# A minibinder against an archaeal ZPR1-type zinc finger protein

The target is an archaeal ZPR1-type zinc finger domain-containing protein, possibly just one domain of it: MLIQCPICKKGKLNFESRKHEIPYFGEVIETLVYCPICGYKHVDTLTFGEKEPVRYILKVSGEEDLKIRVVRSSRCRIKIPELGVTVTPGAYCEGFISNVEGVLCRIEDVVKFARRWNEKKANKLLLEIDKIKKGKKEIHLIFEDPTGNSAIISKKVRKEKLEI

The starting design is a 92-residue minibinder: MKKLSKKEIDQLADEMYEVQKKYADPENEKKYKAAVQKLVKKYGNLAKLFASFFVVFRNKDGSPTNNDKADEIVIGGFNPDLLKQVEKIQKN

The predicted pose of the binder on its target:
């Protein structure tokens, strides 16, 4: 079935998928949908079945921790209390396979755009994120996923049941 | 696709931000989607890309604010490439 691009309505969406086997987590299908005409793009992750609701808590304490792998489903809430940052699941949320640095970079891009509405707070956050990326500030990265389909892949992570 | 001037893109961004401040909480999802559809009517389908980008600054009590001493930032649409997509789409 060919699906029309929801943005330009002239292109037909291309669909690509890639299967990943992630140690200690399992199989994840990474999907990419894109329009070759206008450049619309959406990335997500799919897993098989639902797991137990889960919380992961990782203390990020230096540049080596930036490489720690993460899997995020579109239902995962991300929190960084030291920054006052919460990423909520929503109607257009993406899932992704990345690492701690990739999460921070995604937050940076959103914060840069938000300068237009709160420039001083946005700039303070960007400076704080830069310190984290340079290993000069410690934070806690928290994933909360009611579907159980997210994870922070590290021997140092704390894993808890997420109470509804 | 309707091509928006830079002024219209800025207006769309600001109007979408006000929608997000008003309807940020999950209980308002129906109202949020309805408000987004009004912006799609006004600005065209590009508004859908801005709706996938959700940002609110808040005080400790959860109320929205643009004060530089805001205690938190809540992000809903978490696709950083989308901002680059908006820019790219408008160049075409």
């Amino acid at each position: 079935m060919l699906i029309q691009c929801p943005i330009c309505k002239k292109g037909k969406l291309n669909f690509e998928s890639r299967k990943h086997e992630i140690p200690y987590f399992g199989e994840v299908i990474e999907t990419l949908v894109y329009c070759p005409i206008c450049g619309y793009k959406h990335v997500d992750t799919l897993t098989f079945g639902e797991k137990e609701p889960v919380r992961y808590i990782l203390k990020v304490s230096g540049e080596e921790d930036l490489k720690i792998r993460v899997v995020r489903s579109s239902r995962c809430r991300i929190k960084i209390p030291e920054l006052g940052v919460t990423v909520t699941p929503g109607a257009y949320c993406e899932g992704f396979i990345s690492n701690v640095e990739g999460v921070l970079c995604r937050i940076e891009d959103v914060v840069k755009f938000a300068r237009r509405w709160n420039e001083k707070k946005a700039n303070k956050l960007l400076l704080e994120i830069d310190k984290i990326k340079k290993g000069k500030k410690e934070i806690h990265l928290i994933f909360e996923d009611p579907t159980g389909n997210s994870a922070i892949i590290s021997k140092k992570v704390r894993k808890e049941k997420l109470e509804i | 696709m309707k091509k928006l001037s830079k002024k219209e893109i800025d207006q769309l961004a600001d109007e979408m931000y006000e929608v997000q401040k008003k309807y940020a909480d999950p209980e308002n999802e129906k109202k949020y989607k309805a408000a987004v559809q009004k912006l799609v009517k006004k600005y065209g389908n590009l508004a859908k890309l801005f709706a996938s980008f959700f940002v609110v600054f808040r005080n400790k009590d959860g109320s929205p604010t643009n004060n530089d001493k805001a205690d938190e930032i809540v992000i809903g649409g978490f696709n950083p490439d989308l901002l680059k997509q908006v820019e790219k789409i408008q160049k075409n």

The site has three parts. A target helix presents V110, F113, A114 and W117, bordered by R116, N118, K120 and K121. Beside it, the target strand from G84 to T88 pairs with the binder's second strand. Loops and strands around target I7, C38, K41 and E94 receive the binder's third and fourth helices.

All structures and binding changes here come from prediction, not measurement. Each design is built on the baseline, the best design so far, and compared with it.

## The rim of the site

The K88R variant shows unchanged predicted binding to the target. In the binder's fourth helix, K88 has no persistent contact, and arginine only grazes target C38 and G39. That seems too little to matter, and the starting design remains the baseline.

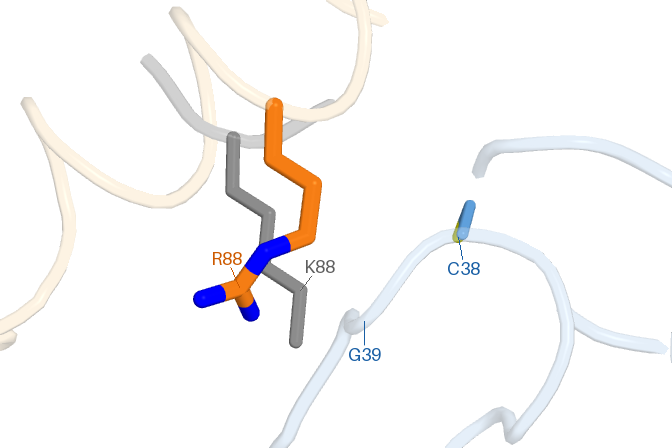
K88R beside target C38 and G39, with the old side chain gray, the new one orange and target residues blue. These views use one predicted model apiece and draw its polar contacts as dashes; only those that persist from model to model count as bonds in the text.

If D68E/K88R is made, the binder is predicted to bind better. Binder loop residue D68 rests against target K120, and the longer glutamate adds a salt bridge to it, while R88 settles against target C38. Since K88R alone changes little, I infer that D68E matters, by itself or in combination. Both substitutions enter the baseline.

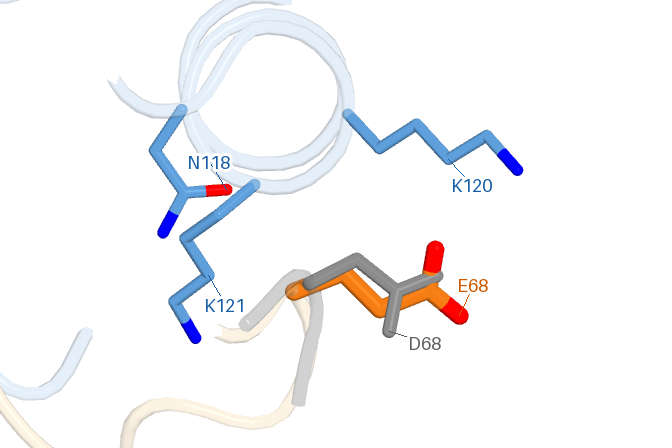
D68E with target N118, K120 and K121.

Applied to the baseline, E68S is binding-neutral in the model. Serine still touches target K120 but gives up the salt bridge, while binder M1 and L49 regain contacts with target I7 and Y40. The salt bridge thus looks dispensable and cannot neatly explain the previous gain. E68 stays.

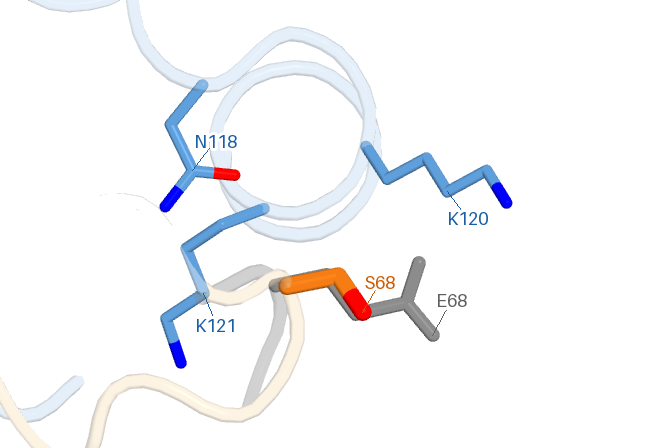
E68S with target N118, K120 and K121.

The way I see it, E72R/Q85I is a non-event for predicted binding. Position 72, on the binder's second strand, lies against target G84 with either charge. In the fourth helix, Q85 touches target G39, whereas isoleucine finds no lasting partner. Neither original side chain appears essential, and the pair is not kept.

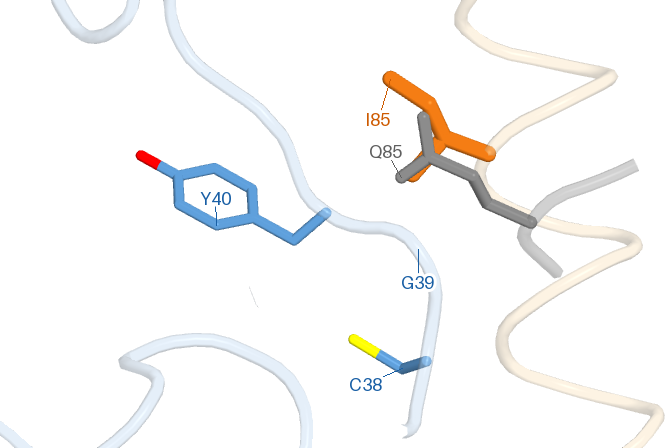
Q85I near target C38, G39 and Y40.

The E72T/L82I variant shows essentially the same computed binding as the baseline, which stands. Threonine keeps the contact with target G84, again suggesting a tolerant position. In the binder's fourth helix, isoleucine takes over leucine's contact with target F113, as one might expect of two similarly sized hydrophobes.

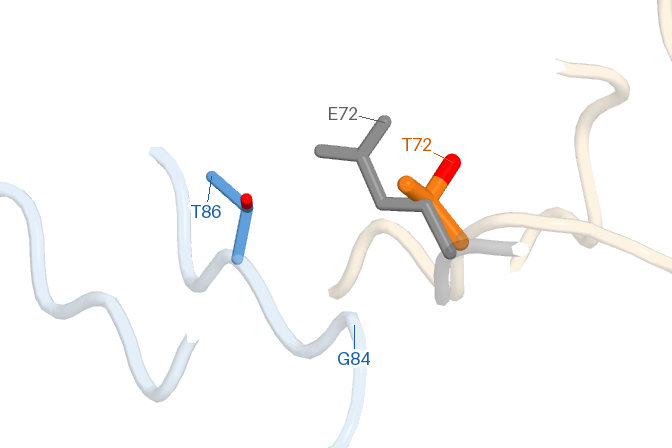
E72T beside target G84 and T86.

## The target helix and the I7 patch

If D14E is made, the binder is expected to bind worse. D14, in the binder's first helix, hydrogen-bonds to target W117, but glutamate holds no stable contact. Binder D10 also loses its salt bridge to target R116, and new hydrogen bonds from binder N79 do not compensate. The extra methylene probably misplaces the carboxylate, so D14 stays.

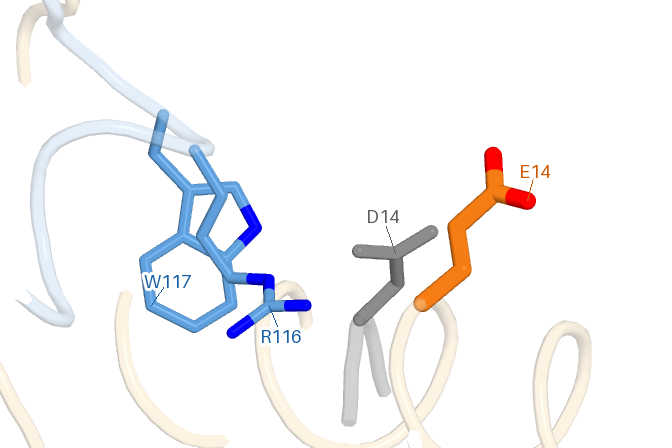
D14E with target R116 and W117.

Applied to the baseline, F57A disfavors predicted binding. From the binder's first strand, F57 lies across target A114, N118 and K121; alanine merely brushes target G84. The binder shifts, and the backbone of its N66 and N67 lets go of target N118. I take the ring to be a support that seats the neighboring loop, and it is retained.

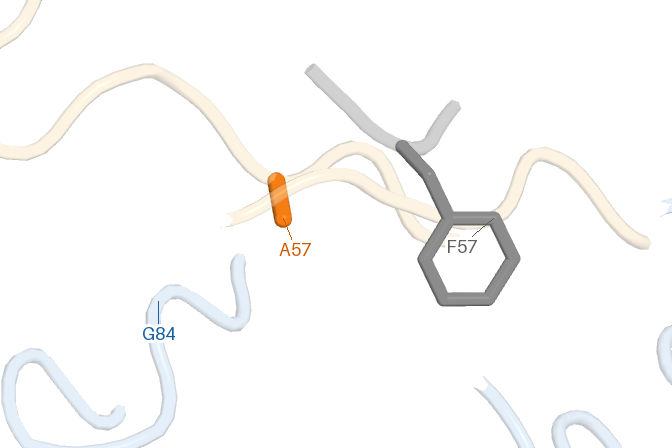
F57A near target G84, with the old binder laid onto the new pose.

To my eye, L49E is a loss for modelled binding. L49, in the binder's third helix, sits against target I7. Glutamate touches target P6 instead, and binder N45 also stops packing against I7. A carboxylate is probably a poor partner for this nonpolar patch, and the baseline keeps leucine.

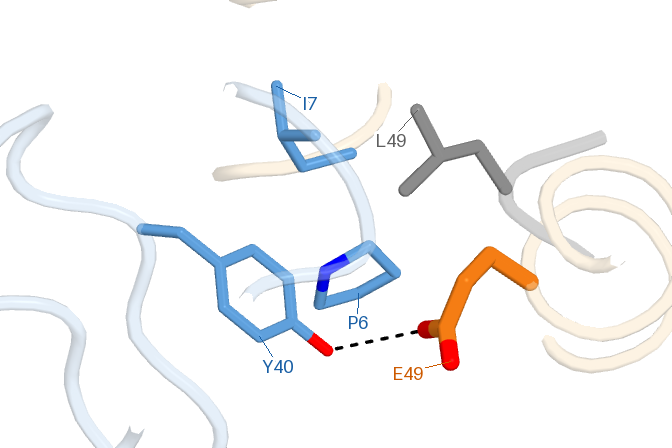
L49E with target P6, I7 and Y40.

The N66M variant shows reduced predicted binding and is set aside. Binder loop residue N66 hydrogen-bonds through its backbone to target N118; methionine loses that bond and leans on target W117. Methionine has the same backbone atoms, so I suspect asparagine helps the loop adopt the shape that presents them.

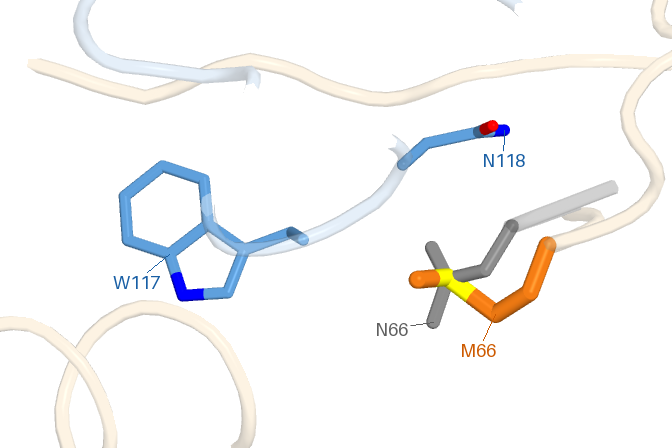
N66M with target W117 and N118.

If L82E is made, the model expects weaker binding. Binder L82 covers part of target F113, while glutamate makes no lasting contact. Isoleucine was tolerated here, so the likely requirement is a hydrophobic side chain against the ring. Binder R88 gains a hydrogen bond to the target G39 backbone, but the design is dropped.

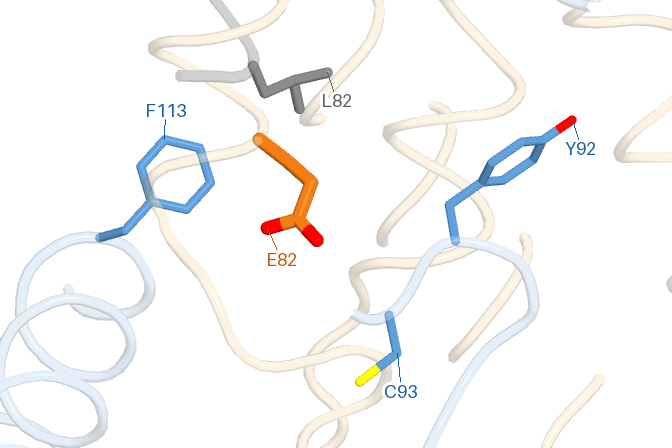
L82E with target Y92, C93 and F113.

Applied to the baseline, F57Y/I75F disfavors computed binding. I75, on the binder's second strand, pairs through its backbone with target T86 and T88 and tucks its side chain against V87, I107 and V110. Phenylalanine loses all of this and meets target A114. Y57 leaves the target helix for a backbone bond with G84, the binder shifts, and its loop releases target N118 and K120. Extra bulk may disturb a snug fit, though I cannot separate the two substitutions. Neither is kept.

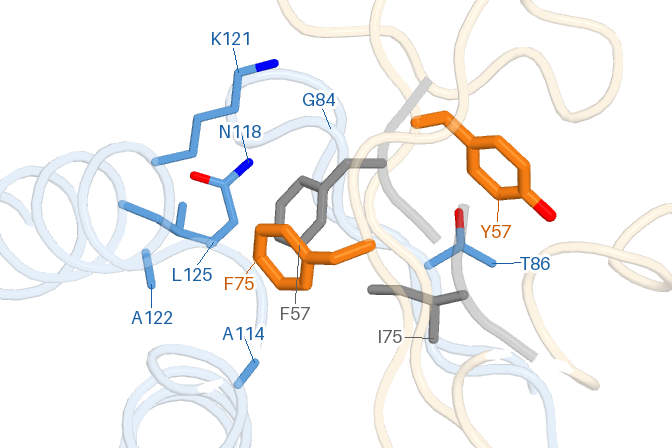
F57Y/I75F with target G84, T86, A114, N118, K121, A122 and L125, the old binder laid onto the new pose.

As I read it, D14G/L82D is a loss for predicted binding, and the baseline stands. Binder G14 only grazes target W117, with no side chain to accept its hydrogen bond, and glycine also tends to weaken helices. Binder D82, like glutamate before it, abandons target F113. Either could be responsible, and both echo the single substitutions at these positions.

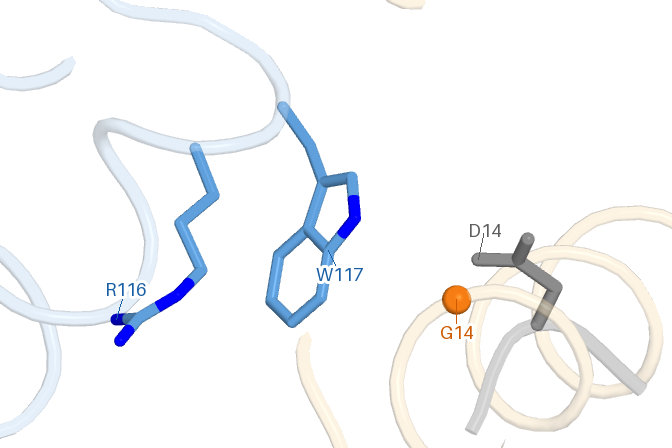
D14G with target R116 and W117.

## Around V110, E94 and the strand edge

The F53Y variant shows no clear change in predicted binding. Binder loop residue F53 rests on target V110 and F113. Tyrosine preserves both contacts and adds hydrogen bonding to the backbone of target D109 and V110. Perhaps that only repays the cost of taking a hydroxyl out of water. The substitution is not carried forward.

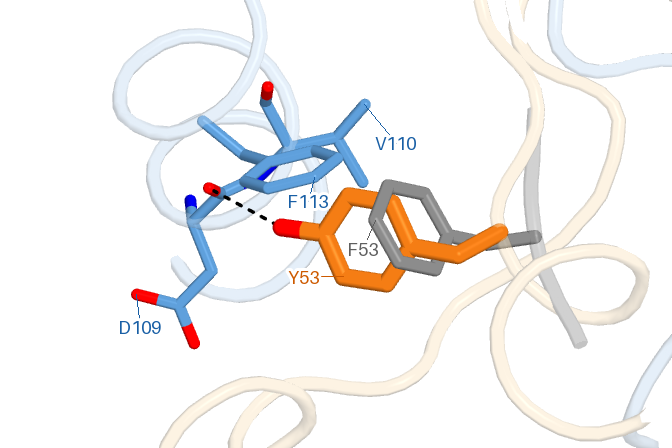
F53Y with target D109, V110 and F113.

If F53M/N79K is made, the binder should bind better, according to the prediction. Methionine keeps the contacts with target V110 and F113, so an aromatic ring seems unnecessary. Binder loop residue N79 has no persistent partner in the baseline, whereas lysine forms a salt bridge with target E94 and hydrogen-bonds to the target K41 backbone. Its charge may also offset binder D81, now close to E94. Lysine offers the more visible explanation, but neither substitution is tested alone. Both join the baseline.

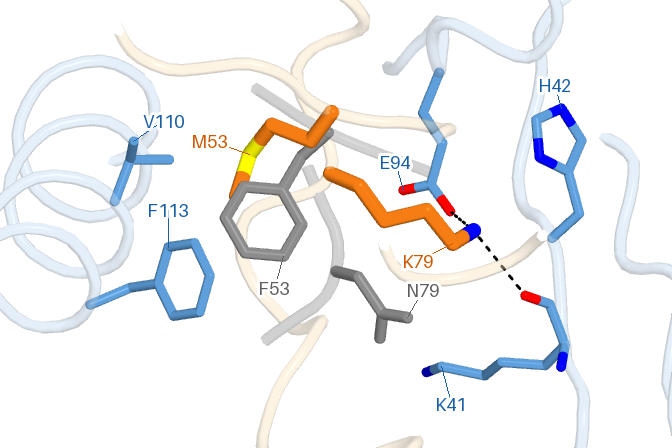
F53M/N79K with target K41, H42, E94, V110 and F113.

Applied to this baseline, G76A favors predicted binding and is kept. At the end of the binder's second strand, glycine and alanine alike only skim target T88, so the local contact does not explain the gain. Elsewhere, binder V55 picks up target V110 and A114, and binder A13 meets target R116. Alanine may restrict the backbone and help the binder settle.

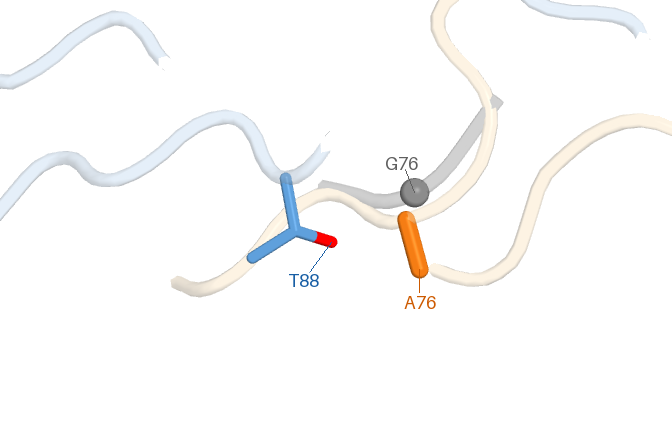
G76A beside target T88.

## The complex as a whole

The best design carries F53M/D68E/G76A/N79K/K88R. It has a confidently modelled interface and is predicted to bind far better than the starting design.

Its sequence is: MKKLSKKEIDQLADEMYEVQKKYADPENEKKYKAAVQKLVKKYGNLAKLFASMFVVFRNKDGSPTNNEKADEIVIAGFKPDLLKQVERIQKN

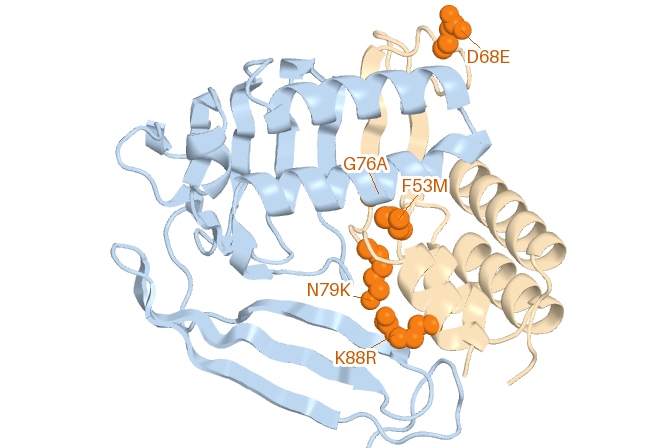
The final complex, with the target pale blue, the binder pale orange and side chains that differ from the start as orange spheres.

## What this target wants

The predictions favor a binder that pairs its backbone with target G84 to T88, here through I73, I75 and G77, while covering the adjacent helix with hydrophobic side chains. That means phenylalanine at binder 57, leucine or isoleucine at 82, and methionine or an aromatic at 53. Binder F78 also makes extensive contact, though it is never varied. Leucine at binder 49 suits the separate patch at target I7.

Around that core, the predictions favor aspartate at binder 14 for target W117, asparagine at 66 for the loop against target N118, and alanine over glycine at 76. Lysine at 79, facing target E94, is favored together with M53. Binder positions 68, 72, 85 and 88 look more forgiving.

The changes to avoid, on these predictions, are acids at binder 49 or 82, a longer acid at 14, methionine at 66, loss of the ring at 57, and enlarging 57 and 75 together.